# Side-chain changes in a minibinder against a peptidase C39-like domain

A protein surface made largely of loops poses an awkward chemical problem. It mixes exposed backbone, which needs hydrogen-bond partners, with nonpolar patches and charges of both signs, and a binder must accommodate them all at once. The site studied here was such a surface, on a peptidase C39-like domain-containing protein from the Terrabacteria group, and the binder was a helical minibinder of 75 residues.

Target sequence: MQPTQLAVNLIKQMPELPTGCEITAVTMMLQYAGQPVDKVTLAHEMPYDDSDWNKGFVGDPFTENGDSIYPPALVGLVTKYAGHAVDLSGKSITQLKQFLAEKQHPIVVWVGQFDGFATHALVMTGFDDQQIYYNDCWTGERTFMSTEGFEQIRLKKMKLAISY

Starting binder: MDEKVKEELAKVKQFIKDVFKKEGKKPKDNPEFAKKQKKNFMEIMRDTAFQKGVDFEEIKKELEEEWEELVKELN

This is the structural model for those sequences.
Amino acid sequence: MQPTQLAVNLIKQMPELPTGCEITAVTMMLQYAGQPVDKVTLAHEMPYDDSDWNKGFVGDPFTENGDSIYPPALVGLVTKYAGHAVDLSGKSITQLKQFLAEKQHPIVVWVGQFDGFATHALVMTGFDDQQIYYNDCWTGERTFMSTEGFEQIRLKKMKLAISY
Amino acid sequence: MDEKVKEELAKVKQFIKDVFKKEGKKPKDNPEFAKKQKKNFMEIMRDTAFQKGVDFEEIKKELEEEWEELVKELN
């Protein structure tokens, strides 16, 4: 499998979205898809729900009291802007690498027990033989970690993932 | 509680201990930080229970006790 690195714009979630890592990651992905969207607009447009992450964002992403949103709830928003959405939840890291290399699309991934977070969202932007490259909207960095390390933190959040 | 949940509980406690150590903070002196870490602890354990097929509500009271024990260790 050929090494891949996609030039995905880097967007920080702070200051506007203290608990909006998922929608900030989705914004980066949709900008890569050629859509002129911003994180605040998408945070208002995404679905909300009182208690079910699969139906919408629980809580308020504009405050520290937001909870989360999961791929099933984001399919509609991603389809609206990208024309198609793919729920990649449960796929192996090999399958994600294949998708990224074949489609040339970045992937929003959920991770857990990472950098002091119970839950966080990253944008997988590439890989090589040993490493996964990603954008982190909390630190504001394009960075990488070992494939094994990346898989371990994905497992903590049920391998939730979405692309287009 | 299920042994697989107990094994993960020990790992999650260590994760939380490492967060407190990195920040150089004690729960007794940092109540807002401790509240945030309790939320993290409960969220992680909720996810763990789901993955192990365990009802989180059935173990929630025991997890509260485990949190209080952890706070004592950190103070």

The structures, and the effect of every change, were predicted by computation rather than measured. Each variant was made from the working design, the best at that point, and compared with it. The binder's first and second helices faced the target.

## Lys61 to Glu

Binder Lys61, in the third helix, had no lasting contact with the target. Changing it to Glu left computed binding about level. The glutamate found no partner either, so the charge reversal probably lay too far away to matter. The starting sequence remained the working design.

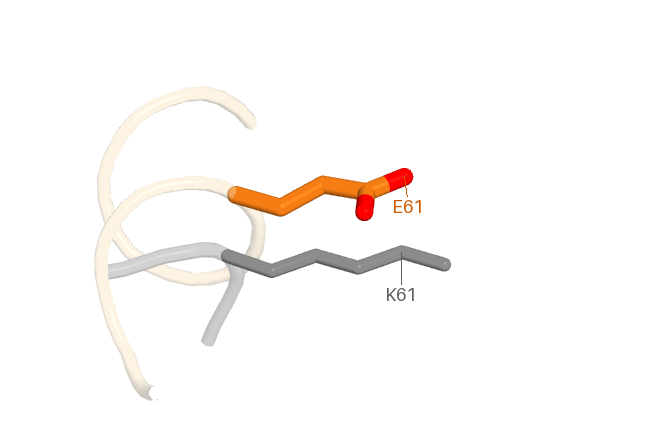
Lys61 to Glu, with no target residue near enough to draw; close-ups show old side chains in gray, new ones in orange and target residues in blue. Here and below, any dashes link polar atoms that lie close in one sampled model; the text follows the consensus of the predictions, so the two can differ.

## Phe15 to Ile, Arg46 to Ser and Asp47 to Asn

In the first helix, binder Phe15 rested on target Gln113 and Gly116. In the second, Arg46 lay against target Trp53, and Asp47 formed a salt bridge with target Lys157. With Ile, Ser and Asn in their respective places, computed binding fell steeply. The variant could not be placed reliably, and the loss of the ring, the long side chain or the negative charge might each have contributed.

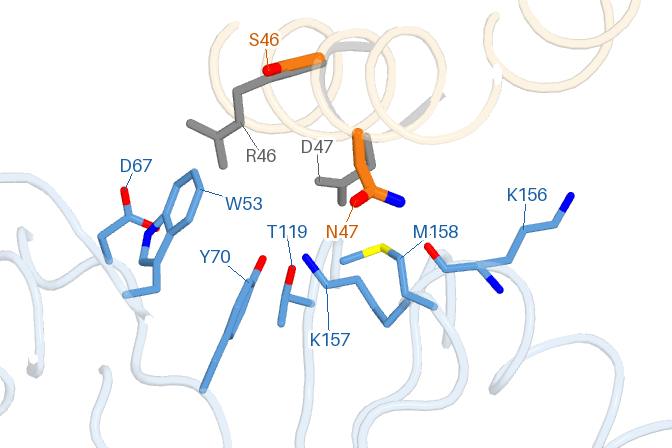
Asp47 to Asn and Arg46 to Ser, overlaid on the earlier pose near target Trp53 and Lys157.

## Val19 to Thr, Lys39 to Phe and Asp47 to His

Binder Val19 grazed target Gly116, Lys39 brushed target Glu64 and Gly66, and Asp47 paired with target Lys157. Changing them to Thr, Phe and His sent computed binding far down. No dependable pose emerged. Losing the charge at position 47 was a plausible cause, though not an isolated one.

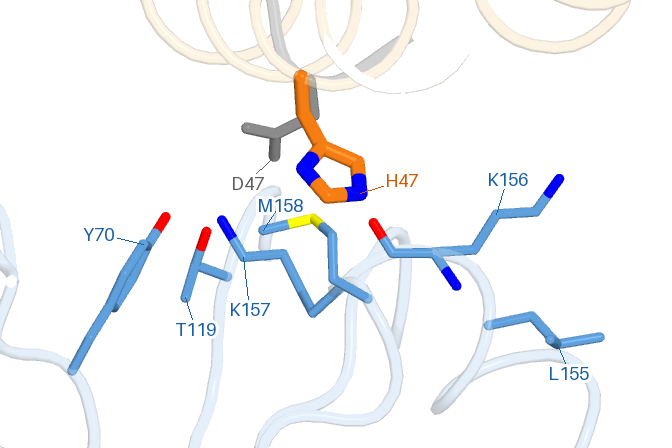
Asp47 to His, overlaid on the earlier pose near target Lys156, Lys157 and Met158.

## Arg46 to Trp

Binder Arg46, which lay against target Trp53, was changed to Trp alone. Computed binding went down, and the binder's position became uncertain. Arginine can lay its flexible chain and positive tip over an aromatic face, an arrangement that a rigid, neutral ring may have failed to reproduce.

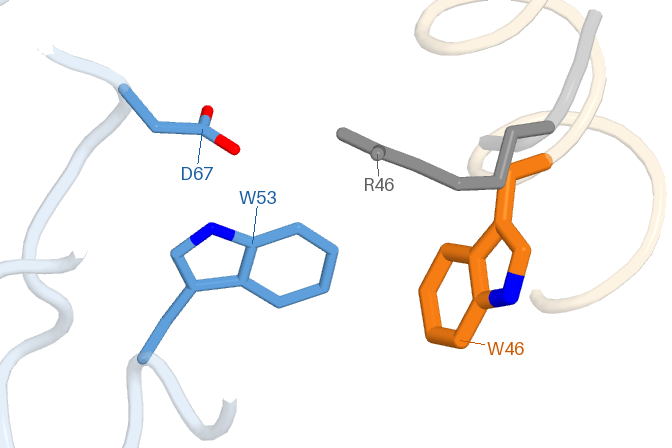
Arg46 to Trp, with target Trp53 and Asp67.

## Asn40 to Gln, Ile44 to Ser and Asp47 to Tyr

Binder Asn40 hydrogen-bonded to the backbone of target Gly116 and touched Ala118. Ile44 covered target Gln113 and Ala118, while Asp47 paired with Lys157. The variant with Gln, Ser and Tyr suffered a large drop in computed binding. Its pose was unresolved, but Ser offered less nonpolar surface and Tyr no charge, either of which could have been costly.

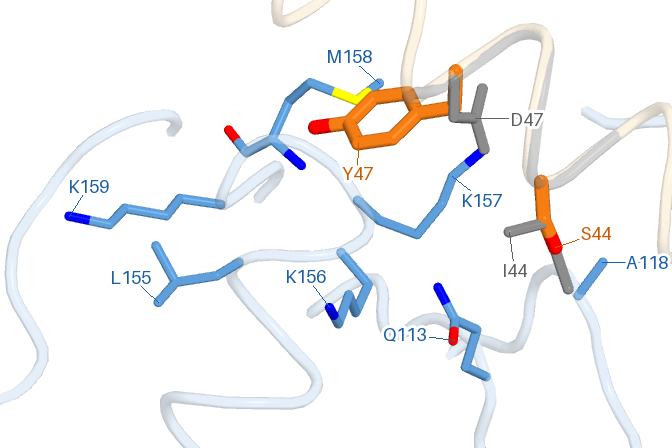
Asp47 to Tyr and Ile44 to Ser, overlaid on the earlier pose near target Gln113, Ala118 and Lys157.

## Phe15 to Leu and Arg46 to Leu

Binder Phe15, against target Gln113 and Gly116, and Arg46, against target Trp53, both became Leu. Computed binding went down sharply, leaving no trustworthy pose. Both original side chains had flat ends, which branched leucine may have imitated poorly at one position or both.

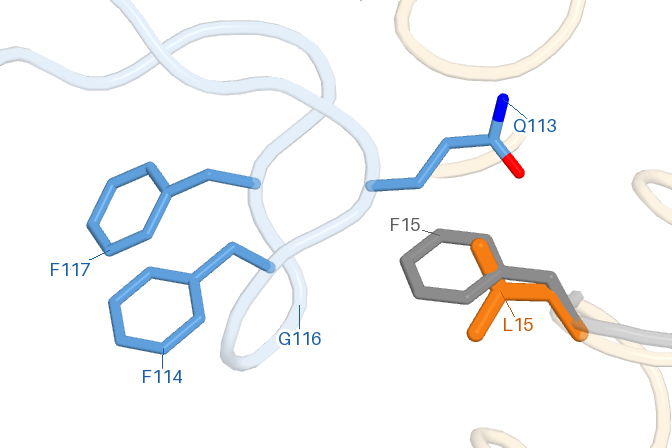
Phe15 to Leu, overlaid on the earlier pose near target Gln113, Gly116 and Phe117.

## Asp47 to Glu

Changing binder Asp47, the partner of target Lys157, to Glu kept the charge and added one methylene group. Computed binding declined. The new contacts could not be established, but charge alone was evidently insufficient, and the salt bridge probably depended on aspartate's shorter reach.

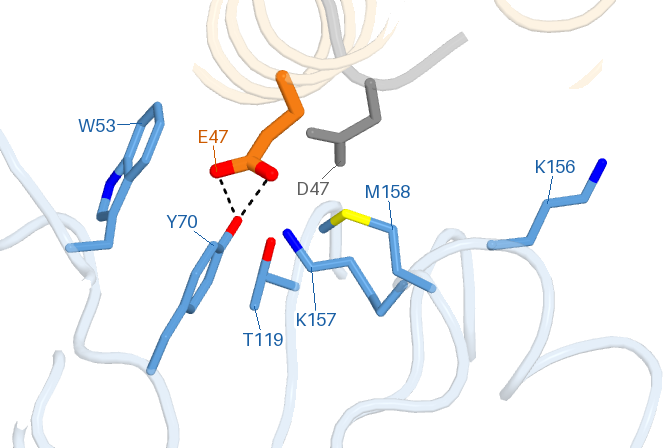
Asp47 to Glu, with target residues including Thr119, Lys157 and Met158.

## Asn40 to Gln

Binder Asn40, which bonded to the target's Gly116 backbone and touched Ala118, was now lengthened to Gln by itself. Computed binding went up, and this variant became the working design.

Gln40 hydrogen-bonded to the backbones of both target Gly116 and Ala118, and lay against Phe117 and Ala118. Binder Phe15 also gained contact with target Phe117, and Val19 settled onto Gly116. The longer amide apparently matched the exposed backbone better and helped seat the first helix. The earlier loss in the variant containing Gln40 therefore probably came from its other changes.

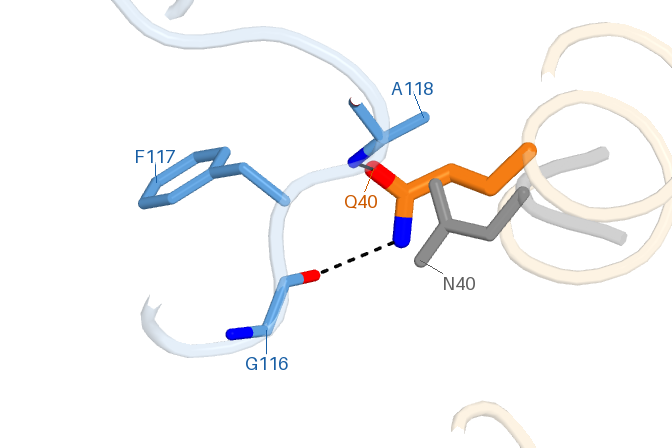
Asn40 to Gln, with target Gly116, Phe117 and Ala118.

## Phe15 to Leu

Binder Phe15 now spanned target Gln113, Gly116 and Phe117. Changing it alone to Leu brought computed binding far down. No reliable pose remained, which suggested that nonpolar character was not enough. Glycine leaves the backbone uncovered, and a broad ring probably lay across it better than a branched chain.

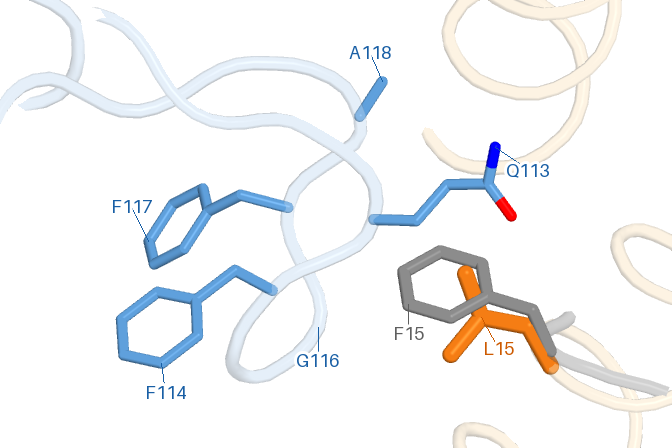
Phe15 to Leu, overlaid on the earlier pose near target Gln113, Gly116 and Phe117.

## Ile44 to Trp and Arg46 to Ser

Binder Ile44, on target Gln113 and Ala118, grew to Trp, while Arg46, on target Trp53, shrank to Ser. The fall in computed binding was large. With the pose in doubt, crowding at position 44 could not be distinguished from lost contact at position 46.

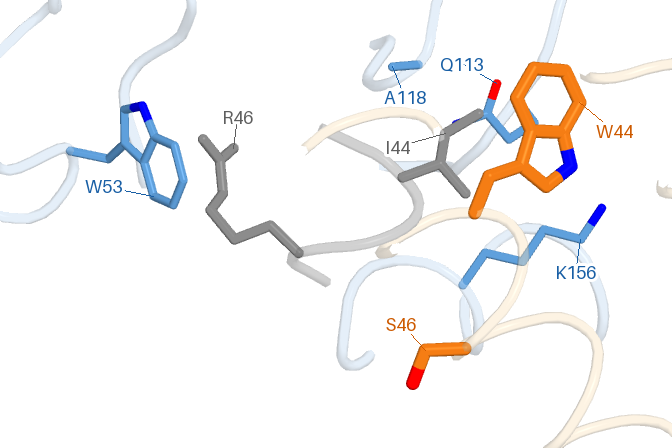
Ile44 to Trp and Arg46 to Ser, with target Trp53, Gln113, Ala118 and Lys156.

## Glu8 to Gln and Gln51 to Asn

Binder Glu8 formed a salt bridge with target Lys156, and Gln51 hydrogen-bonded to the backbone of target Leu155. Changing them to Gln and Asn lowered computed binding greatly. The variant had no well-defined placement. Neutralizing one side chain and shortening the other may have loosened both holds on this short target helix.

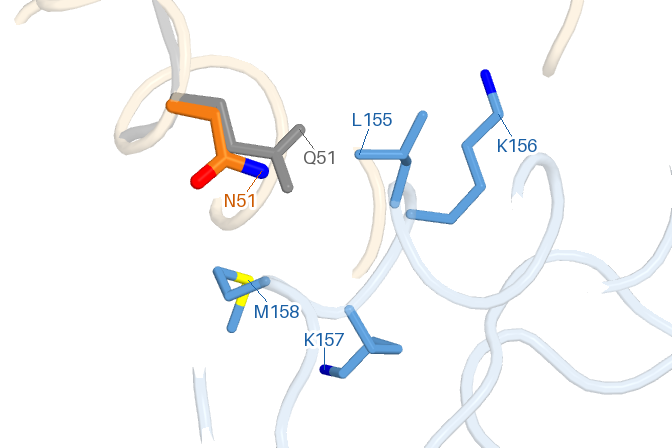
Gln51 to Asn, overlaid on the earlier pose near target Leu155, Lys156 and Met158.

## Phe15 to Met and Gln40 to Ile

Binder Phe15 covered target Gln113, Gly116 and Phe117, and Gln40 bonded to the backbones of Gly116 and Ala118. With Met and Ile substituted, computed binding dropped heavily. The prediction gave no firm pose. Met lacks a ring and Ile has no hydrogen-bonding side chain, so both contacts with this loop may have suffered.

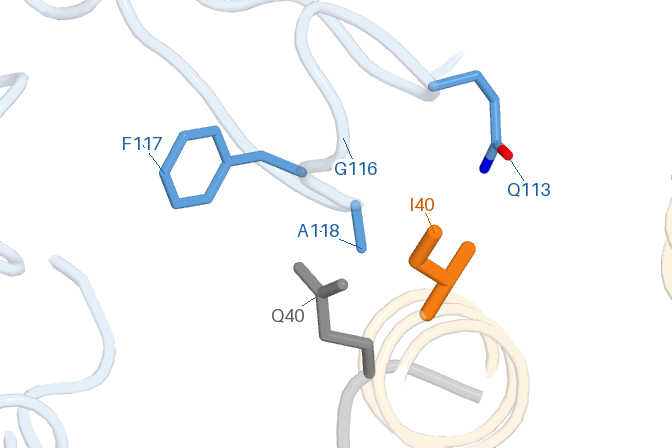
Gln40 to Ile, with target Gln113, Gly116, Phe117 and Ala118.

## Val12 to Thr, Lys39 to Met and Glu43 to Arg

Binder Val12 skimmed target Gln113, and Lys39 now hydrogen-bonded to the backbones of target Asn65 and Gly66. Glu43 touched target Ala118 and bonded to Thr119, but sat near the similarly charged Asp67. Changing the three to Thr, Met and Arg sent computed binding steeply down. No clear pose explained the loss, although Met could not donate lysine's hydrogen bonds and Arg may have been too bulky.

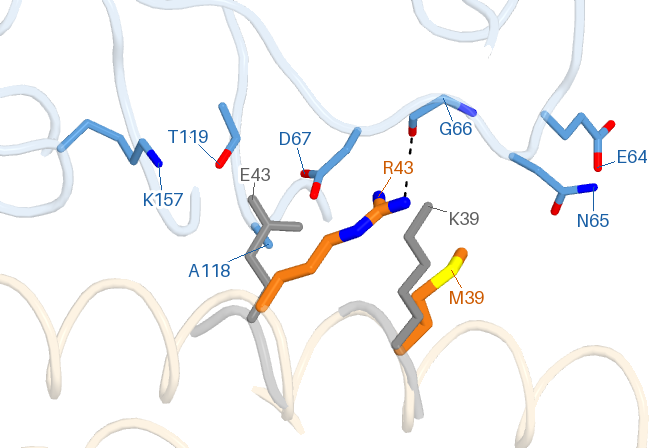
Glu43 to Arg and Lys39 to Met, with target residues including Asn65, Gly66, Asp67 and Thr119.

## Glu58 to Asp

Binder Glu58, in the third helix and without a regular target partner, was shortened to Asp. Computed binding hardly moved, and the working design was retained. Asp58 likewise stayed clear of the target, which probably explained the indifference.

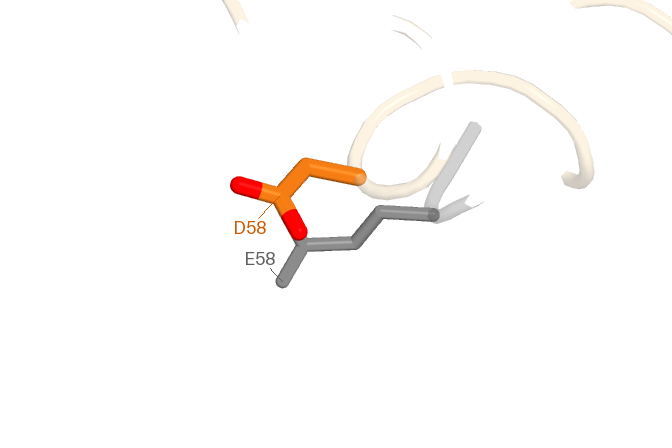
Glu58 to Asp, with no target residue within drawing range.

## Val19 to Thr and Arg46 to Lys

Binder Val19, resting on target Gly116, became Thr, and Arg46, against target Trp53, became Lys. Despite their conservative appearance, these changes took computed binding far down. The pose was again uncertain. Thr put a hydroxyl into a nonpolar contact and Lys lacked arginine's flat guanidinium group, so either could have been responsible.

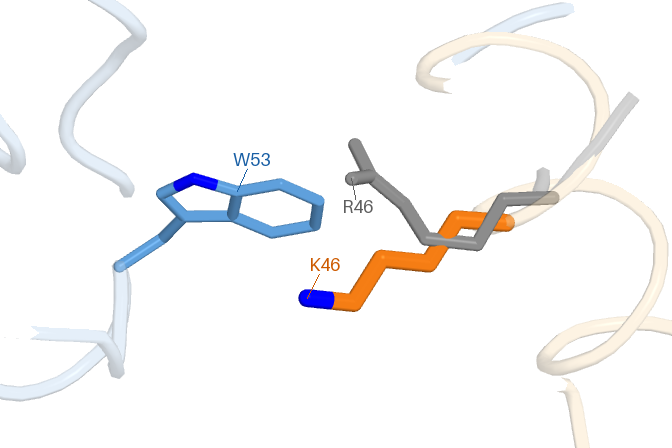
Arg46 to Lys, with target Trp53.

## Glu43 to Thr and Phe50 to Ile

Binder Glu43 touched target Ala118 and bonded to Thr119, close to Asp67. Phe50, initially against target Met158, no longer had a persistent contact. When they became Thr and Ile, computed binding rose, and both changes entered the working design.

Thr43 kept the contact with target Ala118 but gave up the hydrogen bond, while Ile50 made no stable contact. A small neutral residue may have relieved repulsion from target Asp67 without adding bulk, though the two changes were not tested separately.

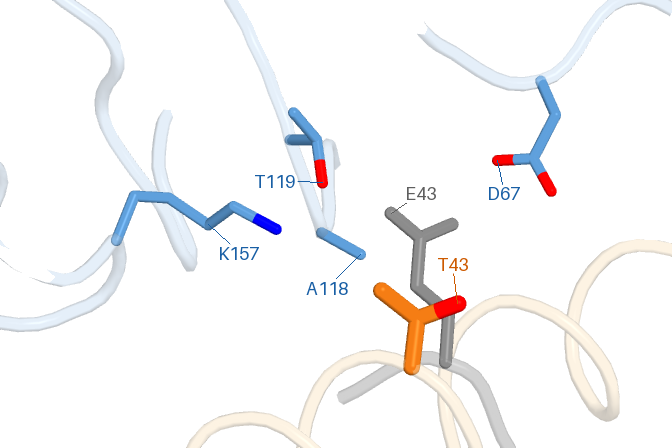
Glu43 to Thr, with target Asp67, Ala118, Thr119 and Lys157.

## Glu8 to Asp, Lys11 to Glu and Gln51 to Ile

Binder Glu8 paired with target Lys156, Lys11 had no consistent partner, and Gln51 bonded to the backbone of target Leu155. With Asp, Glu and Ile in these positions, computed binding went up, and all three were carried forward.

Asp8 lost the salt bridge, but Glu11, one helical turn along, took it over. Ile51 exchanged the hydrogen bond for packing against target Lys156 and Met158. The relocated charge and the nonpolar contact could both have helped. Unlike the earlier variant with Gln8 and Asn51, this one supplied a replacement for each interaction it removed.

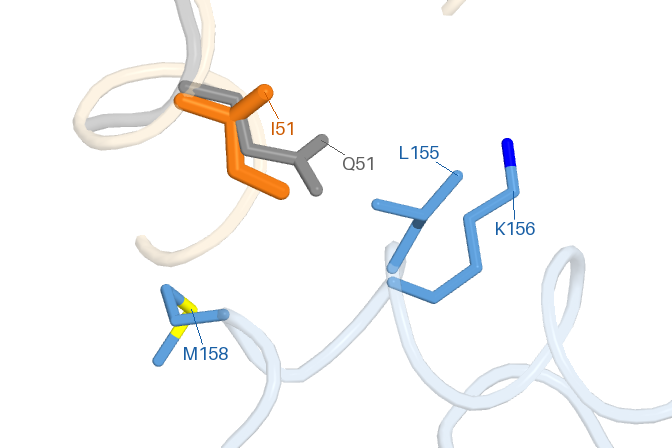
Gln51 to Ile, with target Leu155, Lys156 and Met158.

## Glu11 to Asp, Phe15 to Arg and Ile50 to Met

Binder Glu11 paired with target Lys156, Phe15 covered Gln113, Gly116 and Phe117, and Ile50 just reached Met158. Changing them to Asp, Arg and Met produced a large fall in computed binding.

Neither Asp11 nor Arg15 held on to the target. Met50 packed against target Met158 and binder Lys39 bonded to the Gly66 backbone, but binder Arg46 now approached the positively charged target Lys157. The lost salt bridge and ring contacts probably outweighed the gains.

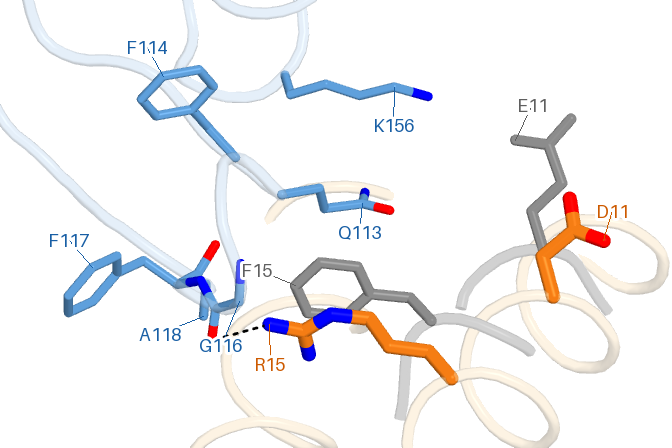
Phe15 to Arg and Glu11 to Asp, with target residues including Gln113, Gly116, Phe117 and Lys156.

## Ile59 to Leu

Binder Ile59, a third-helix residue with no sustained target contact, became Leu. Computed binding was essentially unchanged. Leu59 also lay away from the interface, the likely reason it mattered little, and the change was not kept.

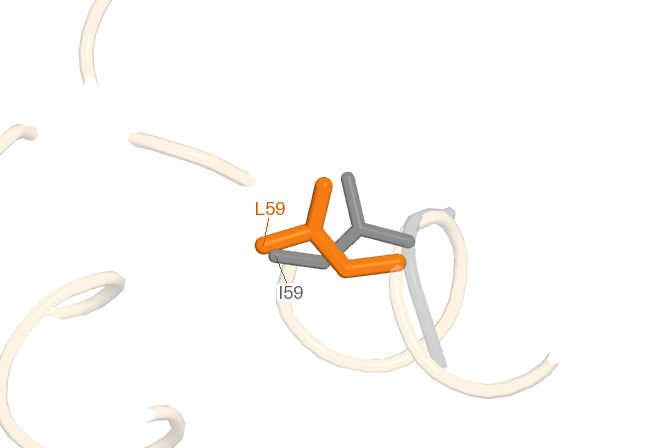
Ile59 to Leu, with no target residue close enough to appear.

## The resulting design

The best design carried Asp8, Glu11, Gln40, Thr43, Ile50 and Ile51. Its computed binding stood far above that of the start, and its interface was predicted with confidence.

Final binder: MDEKVKEDLAEVKQFIKDVFKKEGKKPKDNPEFAKKQKKQFMTIMRDTAIIKGVDFEEIKKELEEEWEELVKELN

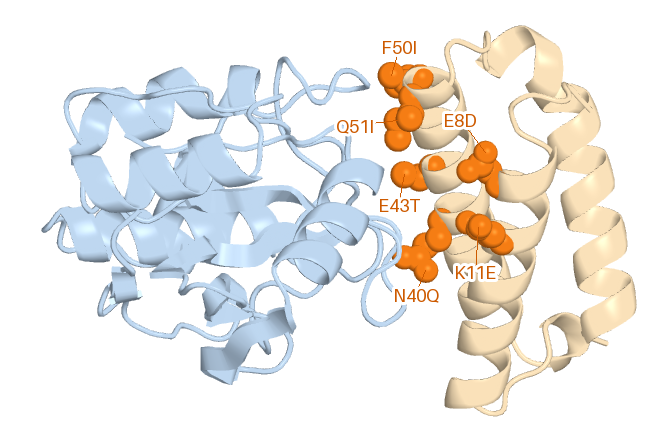
The whole final complex, with the target in pale blue, the binder in pale orange and side chains that differ from the start as orange spheres.

## What the predictions favored

At the target's loop from Gln113 to Ala118, the predictions favored an aromatic ring at binder position 15 and glutamine at 40, whose amide reached the exposed backbone. Nonpolar Val19 and Ile44 and small, neutral Thr43 completed the packing, although their individual contributions were not isolated.

Around this center, the favored design offered complementary charges: binder Asp47 to target Lys157, Glu11 to Lys156, Lys22 to Asp115 and Lys39 to Asp67. Binder Arg46 lay against target Trp53, and nonpolar Ile51 against Lys156 and Met158.

The predictions argued against giving up the ring at 15, lengthening or neutralizing Asp47, and replacing Arg46. More tentatively, they disfavored a long charged residue at 43 and leaving target Lys156 without an acidic partner. The changes tried in the third helix made little difference, whereas at the interface a single methylene group could move computed binding up or down.